Matching a nanobody to the ferric uptake regulator

How does a binder complement a surface that carries both kinds of charge? This site on the ferric uptake regulator from Actinomycetes sets aspartates and a glutamate among many arginines, with a few nonpolar side chains between them. A group drawn to one residue may be repelled by its neighbour, and any charge that is buried must give up its water.

Target sequence: MASQWGAAQLREWLLAALDDTDGTLTTAELRDYVQRRANRAGKDTVIESVYRNLTMLERRGDVARRPGPGRDAHWAAATPRSARDRTA

Starting nanobody: QVQLVESGGGVVQPGRSLRLSCAASGFTGTVKEIGWYRQAPGKQRELVASILLIIDRINYADSVKGRFTISRDNSKNTMYLQMNSLKPEDTAVYYCATKVRDGGERYRYWGQGTQVTVSS

Residues are numbered sequentially along each chain, not by an antibody scheme. All structures and binding effects described here are computed rather than measured. Each trial modifies the parent sequence, the best design up to that point.

Trial 1. Predicted binding after R57->K, in CDR2, is better than that of the parent sequence. Lysine, like arginine, forms a salt bridge with target E29 and a hydrogen bond to the backbone of target T24, so the local contacts do not explain the gain. Elsewhere, binder E33 acquires hydrogen bonds to target T21 and D22, while a few other contacts lapse. K57 is carried forward.

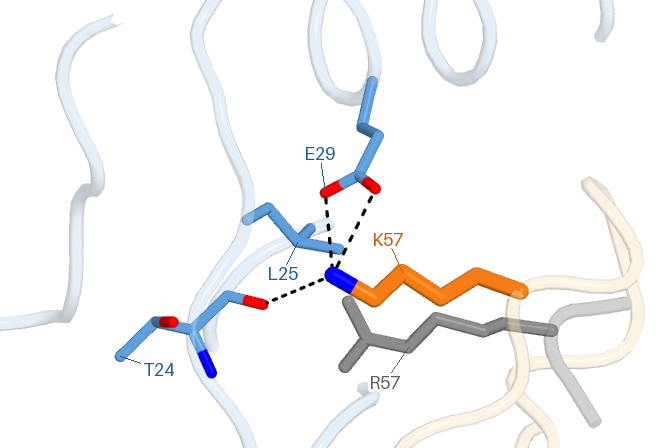
R57->K beside target T24, L25 and E29, with the old side chain gray, the new one orange and target residues blue. Here and below, any dashes link polar atoms that lie close in one sampled model; the description keeps to bonds found in a majority of the models.

Trial 2. If K57->Y is tested, it should come out far behind the parent sequence. The variant cannot be placed reliably on the target. Tyrosine is bulky and neutral, so losing the salt bridge to target E29 is a plausible cause. K57 stays.

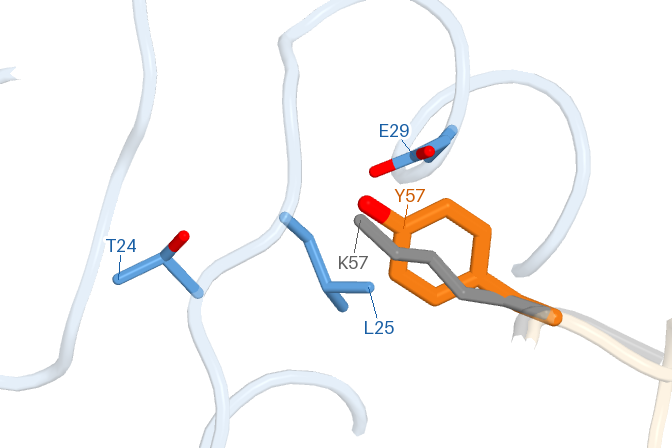
K57->Y laid onto the earlier design's pose, with target T24, L25 and E29.

Trial 3. Introducing R101->K/R108->T into CDR3 lowers predicted affinity. K101 retains the salt bridge to target D20 and adds target D19. T108 preserves backbone pairing with target R84 and R86 but loses arginine's salt bridges to target D22 and D85. That loss may matter, although neither substitution is isolated. Both are discarded.

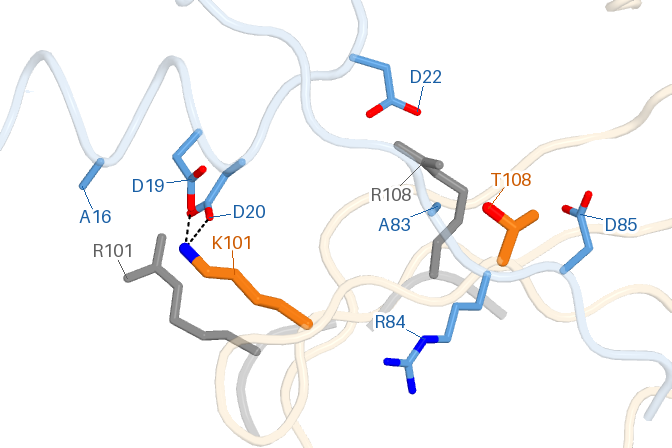
R101->K/R108->T with target D19, D20, D22, R84 and D85.

Trial 4. With R106->E, in CDR3, the modelled complex seems much more loosely bound. Glutamate turns a repulsion from target R81 into a salt bridge, but forfeits the bridge to target D19 and lies near target D22. The acidic neighbours apparently outweigh the basic one, and R106 is retained.

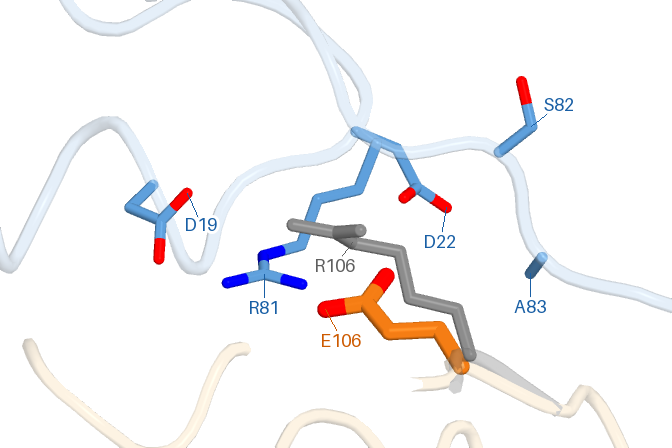
R106->E with target D19, D22, R81 and A83, the old binder laid onto the new pose.

Trial 5. Predicted binding after L52->E/I55->R, in CDR2, is far worse than that of the parent sequence. In the parent, L52 rests against target D20, T21 and L25, and I55 against target E29, D32 and Y33. Charges probably disrupt this packing, but no dependable complex emerges, and this trial cannot apportion the loss. Neither substitution is kept.

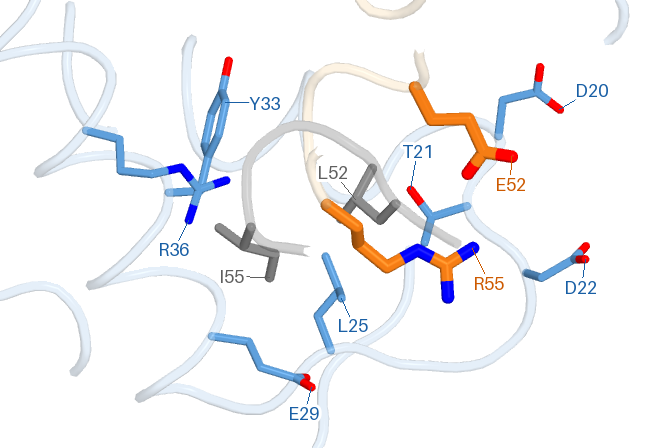
L52->E/I55->R with target D20, T21, L25, E29 and Y33.

Trial 6. If K32->A, in CDR1, is tested, it should come out level with the parent sequence. Alanine still touches target D20 and removes a positive charge near target R40. The lysine's charge and length seem to bring little net benefit. The parent is unchanged.

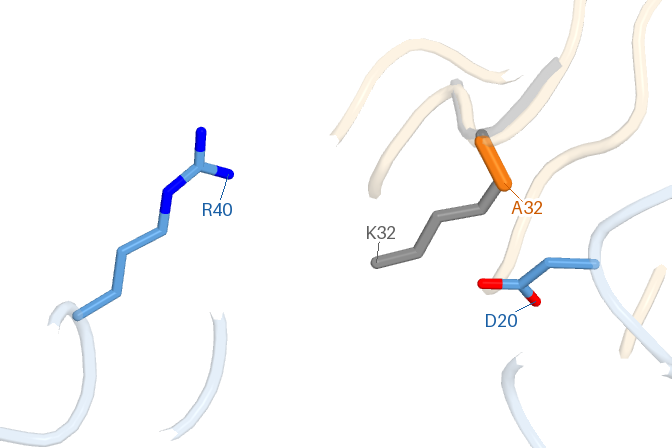
K32->A with target D20 and R40.

Trial 7. Introducing L52->E alone sharply lowers predicted affinity. No reliable binding arrangement results, presumably because a carboxylate is costly to bury against target L25 and beside target D20. This substitution can therefore cause a large loss without I55->R. L52 stays.

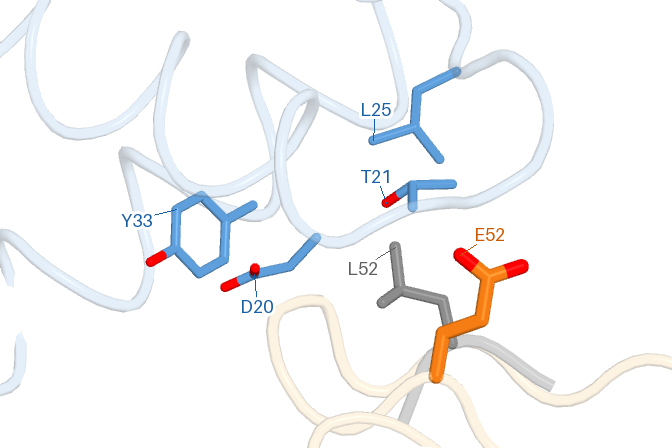
L52->E with target D20, T21, L25 and Y33.

Trial 8. With R106->W, the modelled complex seems far more loosely bound. Tryptophan keeps the backbone hydrogen bond to target R84 and spreads across target D20, T21 and D22, but the salt bridge to target D19 disappears. Taken with the glutamate result, this suggests that positive charge matters more here than added contact. R106 remains.

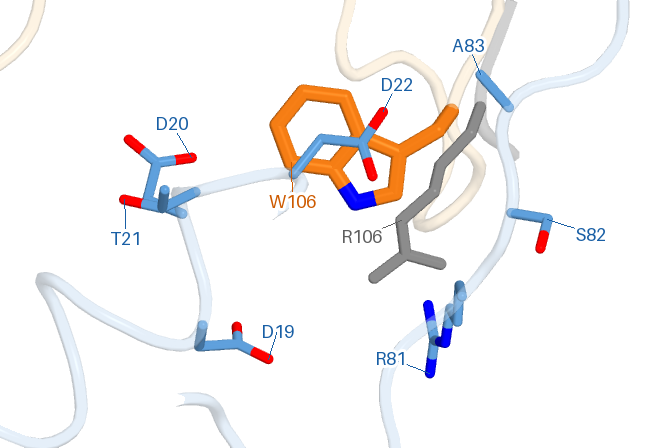
R106->W with target D19, D20, T21, D22 and R81, the old binder laid onto the new pose.

Trial 9. Binding after K32->R is expected to be worse than that of the parent sequence. Arginine adds a salt bridge to target D20 and a hydrogen bond to target Y33, yet approaches target R37, while binder L52 loses contact with target T21. Repulsion and rearrangement may outweigh the new bonds. K32 is kept.

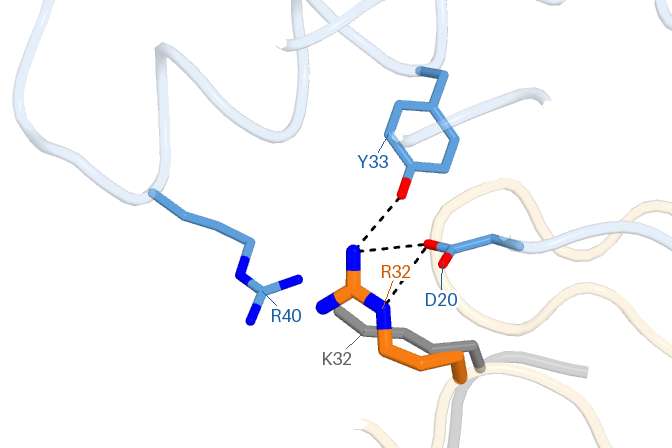
K32->R with target D20, Y33 and R40.

Trial 10. If K32->Y/R108->A is tested, it should fall far behind the parent sequence. Y32 keeps contact with target D20 and gains a hydrogen bond to target D22. A108 maintains backbone pairing but loses the salt bridges to target D22 and D85. This echoes trial 3, though again a second substitution clouds the role of R108. The pair is dropped.

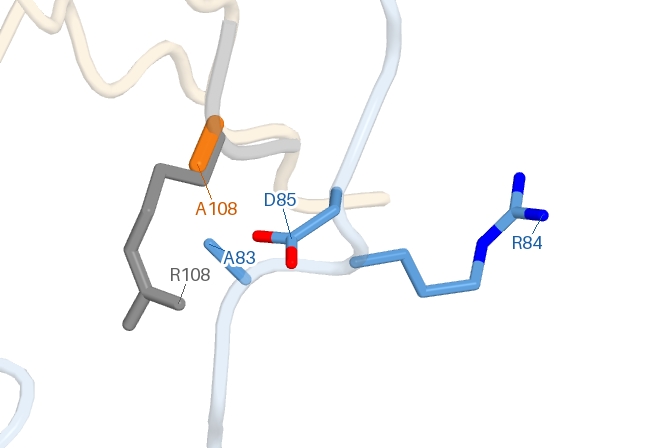
R108->A with target A83, R84 and D85.

Trial 11. Introducing I55->N greatly lowers predicted affinity. Asparagine is similar in size to isoleucine but polar, and probably cannot replace its packing against target Y33 and the carbon atoms of target E29 and D32. The variant has no trustworthy placement from which to read new contacts. I55 stays.

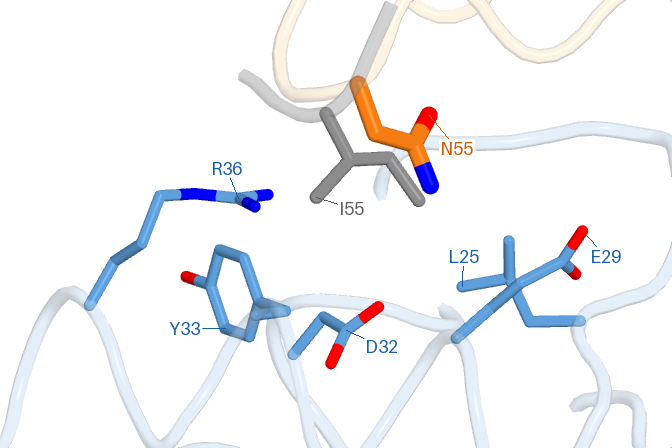
I55->N with target L25, E29, D32, Y33 and R36.

Trial 12. With E33->Y/R101->W, in CDR1 and CDR3, the modelled complex seems just as tightly bound. The new tyrosine removes a negative charge beside target D22 and hydrogen-bonds to that residue, while losing the hydrogen bond to target T21. W101 trades the salt bridge to target D20 for packing against target R37. The parent is retained.

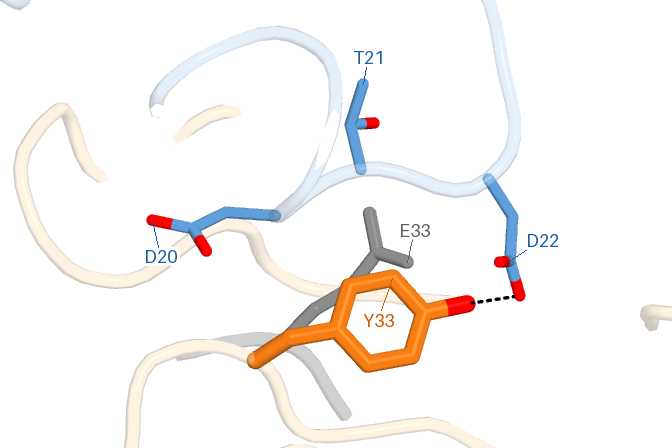
E33->Y with target D20, T21 and D22.

Trial 13. Predicted binding after E33->Y alone is on par with that of the parent sequence. The ring lies against target D20, T21 and D22 without glutamate's hydrogen bonds, so relief from repulsion may balance lost bonding. Comparison with trial 12 suggests that binder R101 is replaceable, at least alongside this tyrosine. The substitution is not adopted.

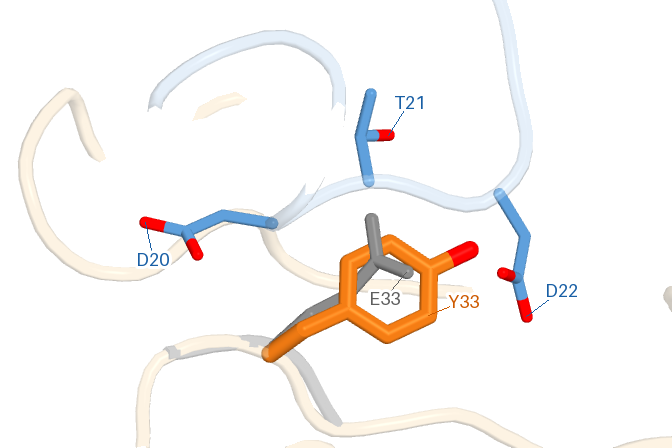
The single substitution E33->Y with target D20, T21 and D22.

Trial 14. If K32->N/K57->Y is tested, it should come out far behind the parent sequence. The complex cannot be modelled with confidence. K57->Y, which removes the charge facing target E29, causes a large loss by itself, so little can be learned about N32. Both lysines remain.

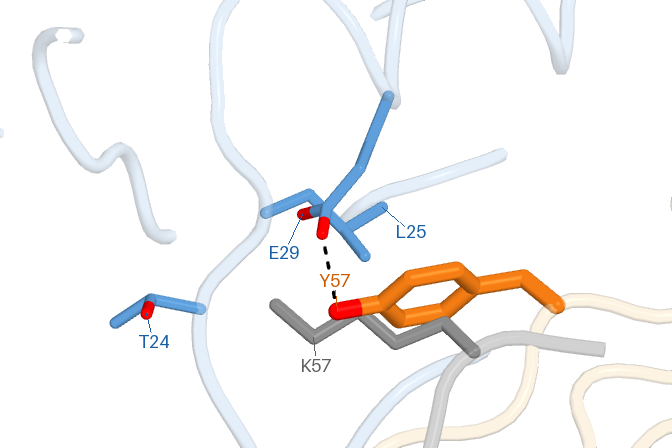
K57->Y with target T24, L25 and E29.

Trial 15. Introducing E33->S/R101->V raises predicted affinity. S33 hydrogen-bonds to the backbone of target D20, replacing glutamate's bonds to target T21 and D22. V101 gives up the salt bridge to target D20 and makes no lasting contact. Binder L47 and S50 now meet target D22, suggesting that a small, neutral residue at position 33 lets this acidic loop settle closer. Neither substitution is isolated, and both are carried forward.

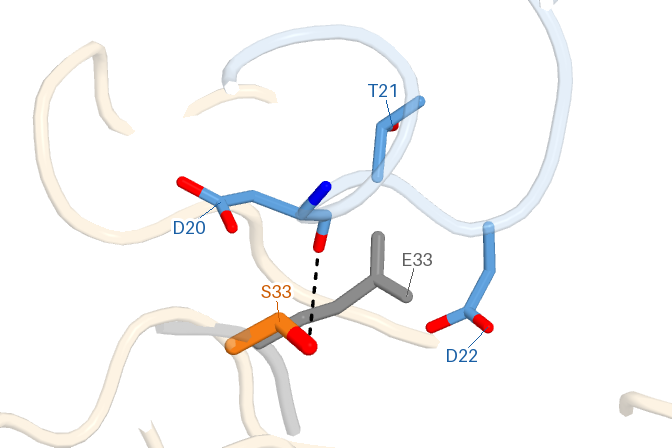
E33->S with target D20, T21 and D22.

Trial 16. With K57->R, the modelled complex seems more tightly bound. Arginine keeps the interactions with target T24 and E29 and adds packing against target L25. Since trial 1 favors lysine, the preference apparently depends on the surrounding sequence, which now includes S33 and V101. R57 is adopted.

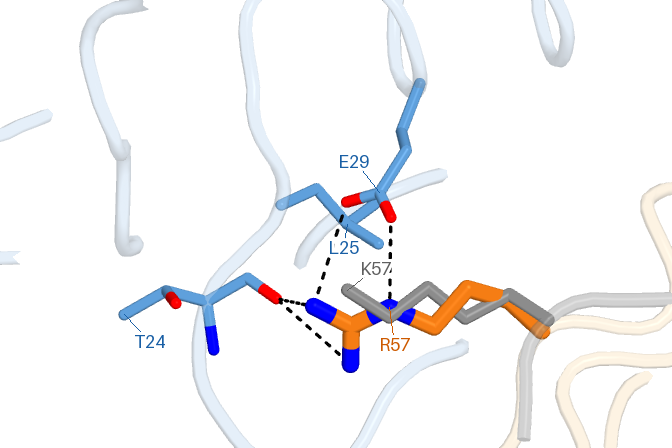
K57->R with target T24, L25 and E29.

The best design is that of trial 16. It differs from the start only by E33->S/R101->V and is predicted to bind far better, with a confidently modelled interface.

Final nanobody: QVQLVESGGGVVQPGRSLRLSCAASGFTGTVKSIGWYRQAPGKQRELVASILLIIDRINYADSVKGRFTISRDNSKNTMYLQMNSLKPEDTAVYYCATKVVDGGERYRYWGQGTQVTVSS

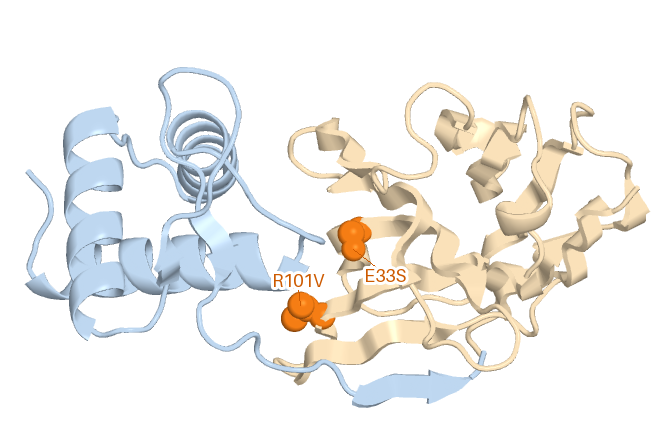
The whole final complex, with the target pale blue, the binder pale orange and side chains that differ from the start as orange spheres.

Against this target, the predictions favor nonpolar packing flanked by well-placed positive charges. Binder L52 and I55 supply aliphatic side chains around target L25 and Y33. Position 57 calls for lysine or arginine facing target E29, and position 106 for arginine facing target D19 and D20. Binder R106, R108 and W110 pair through their backbones with target R84, R86 and A88. Keeping arginine at 108 is prudent, although it is never varied alone.

Near the target's D20 to D22 segment, the predictions favor a small, neutral serine at binder position 33 together with valine at 101, while position 32 accepts lysine or alanine more readily than arginine. They argue against an acid at 52 or 106, a polar amide at 55, and an aromatic ring in place of the positive charge at 57 or 106.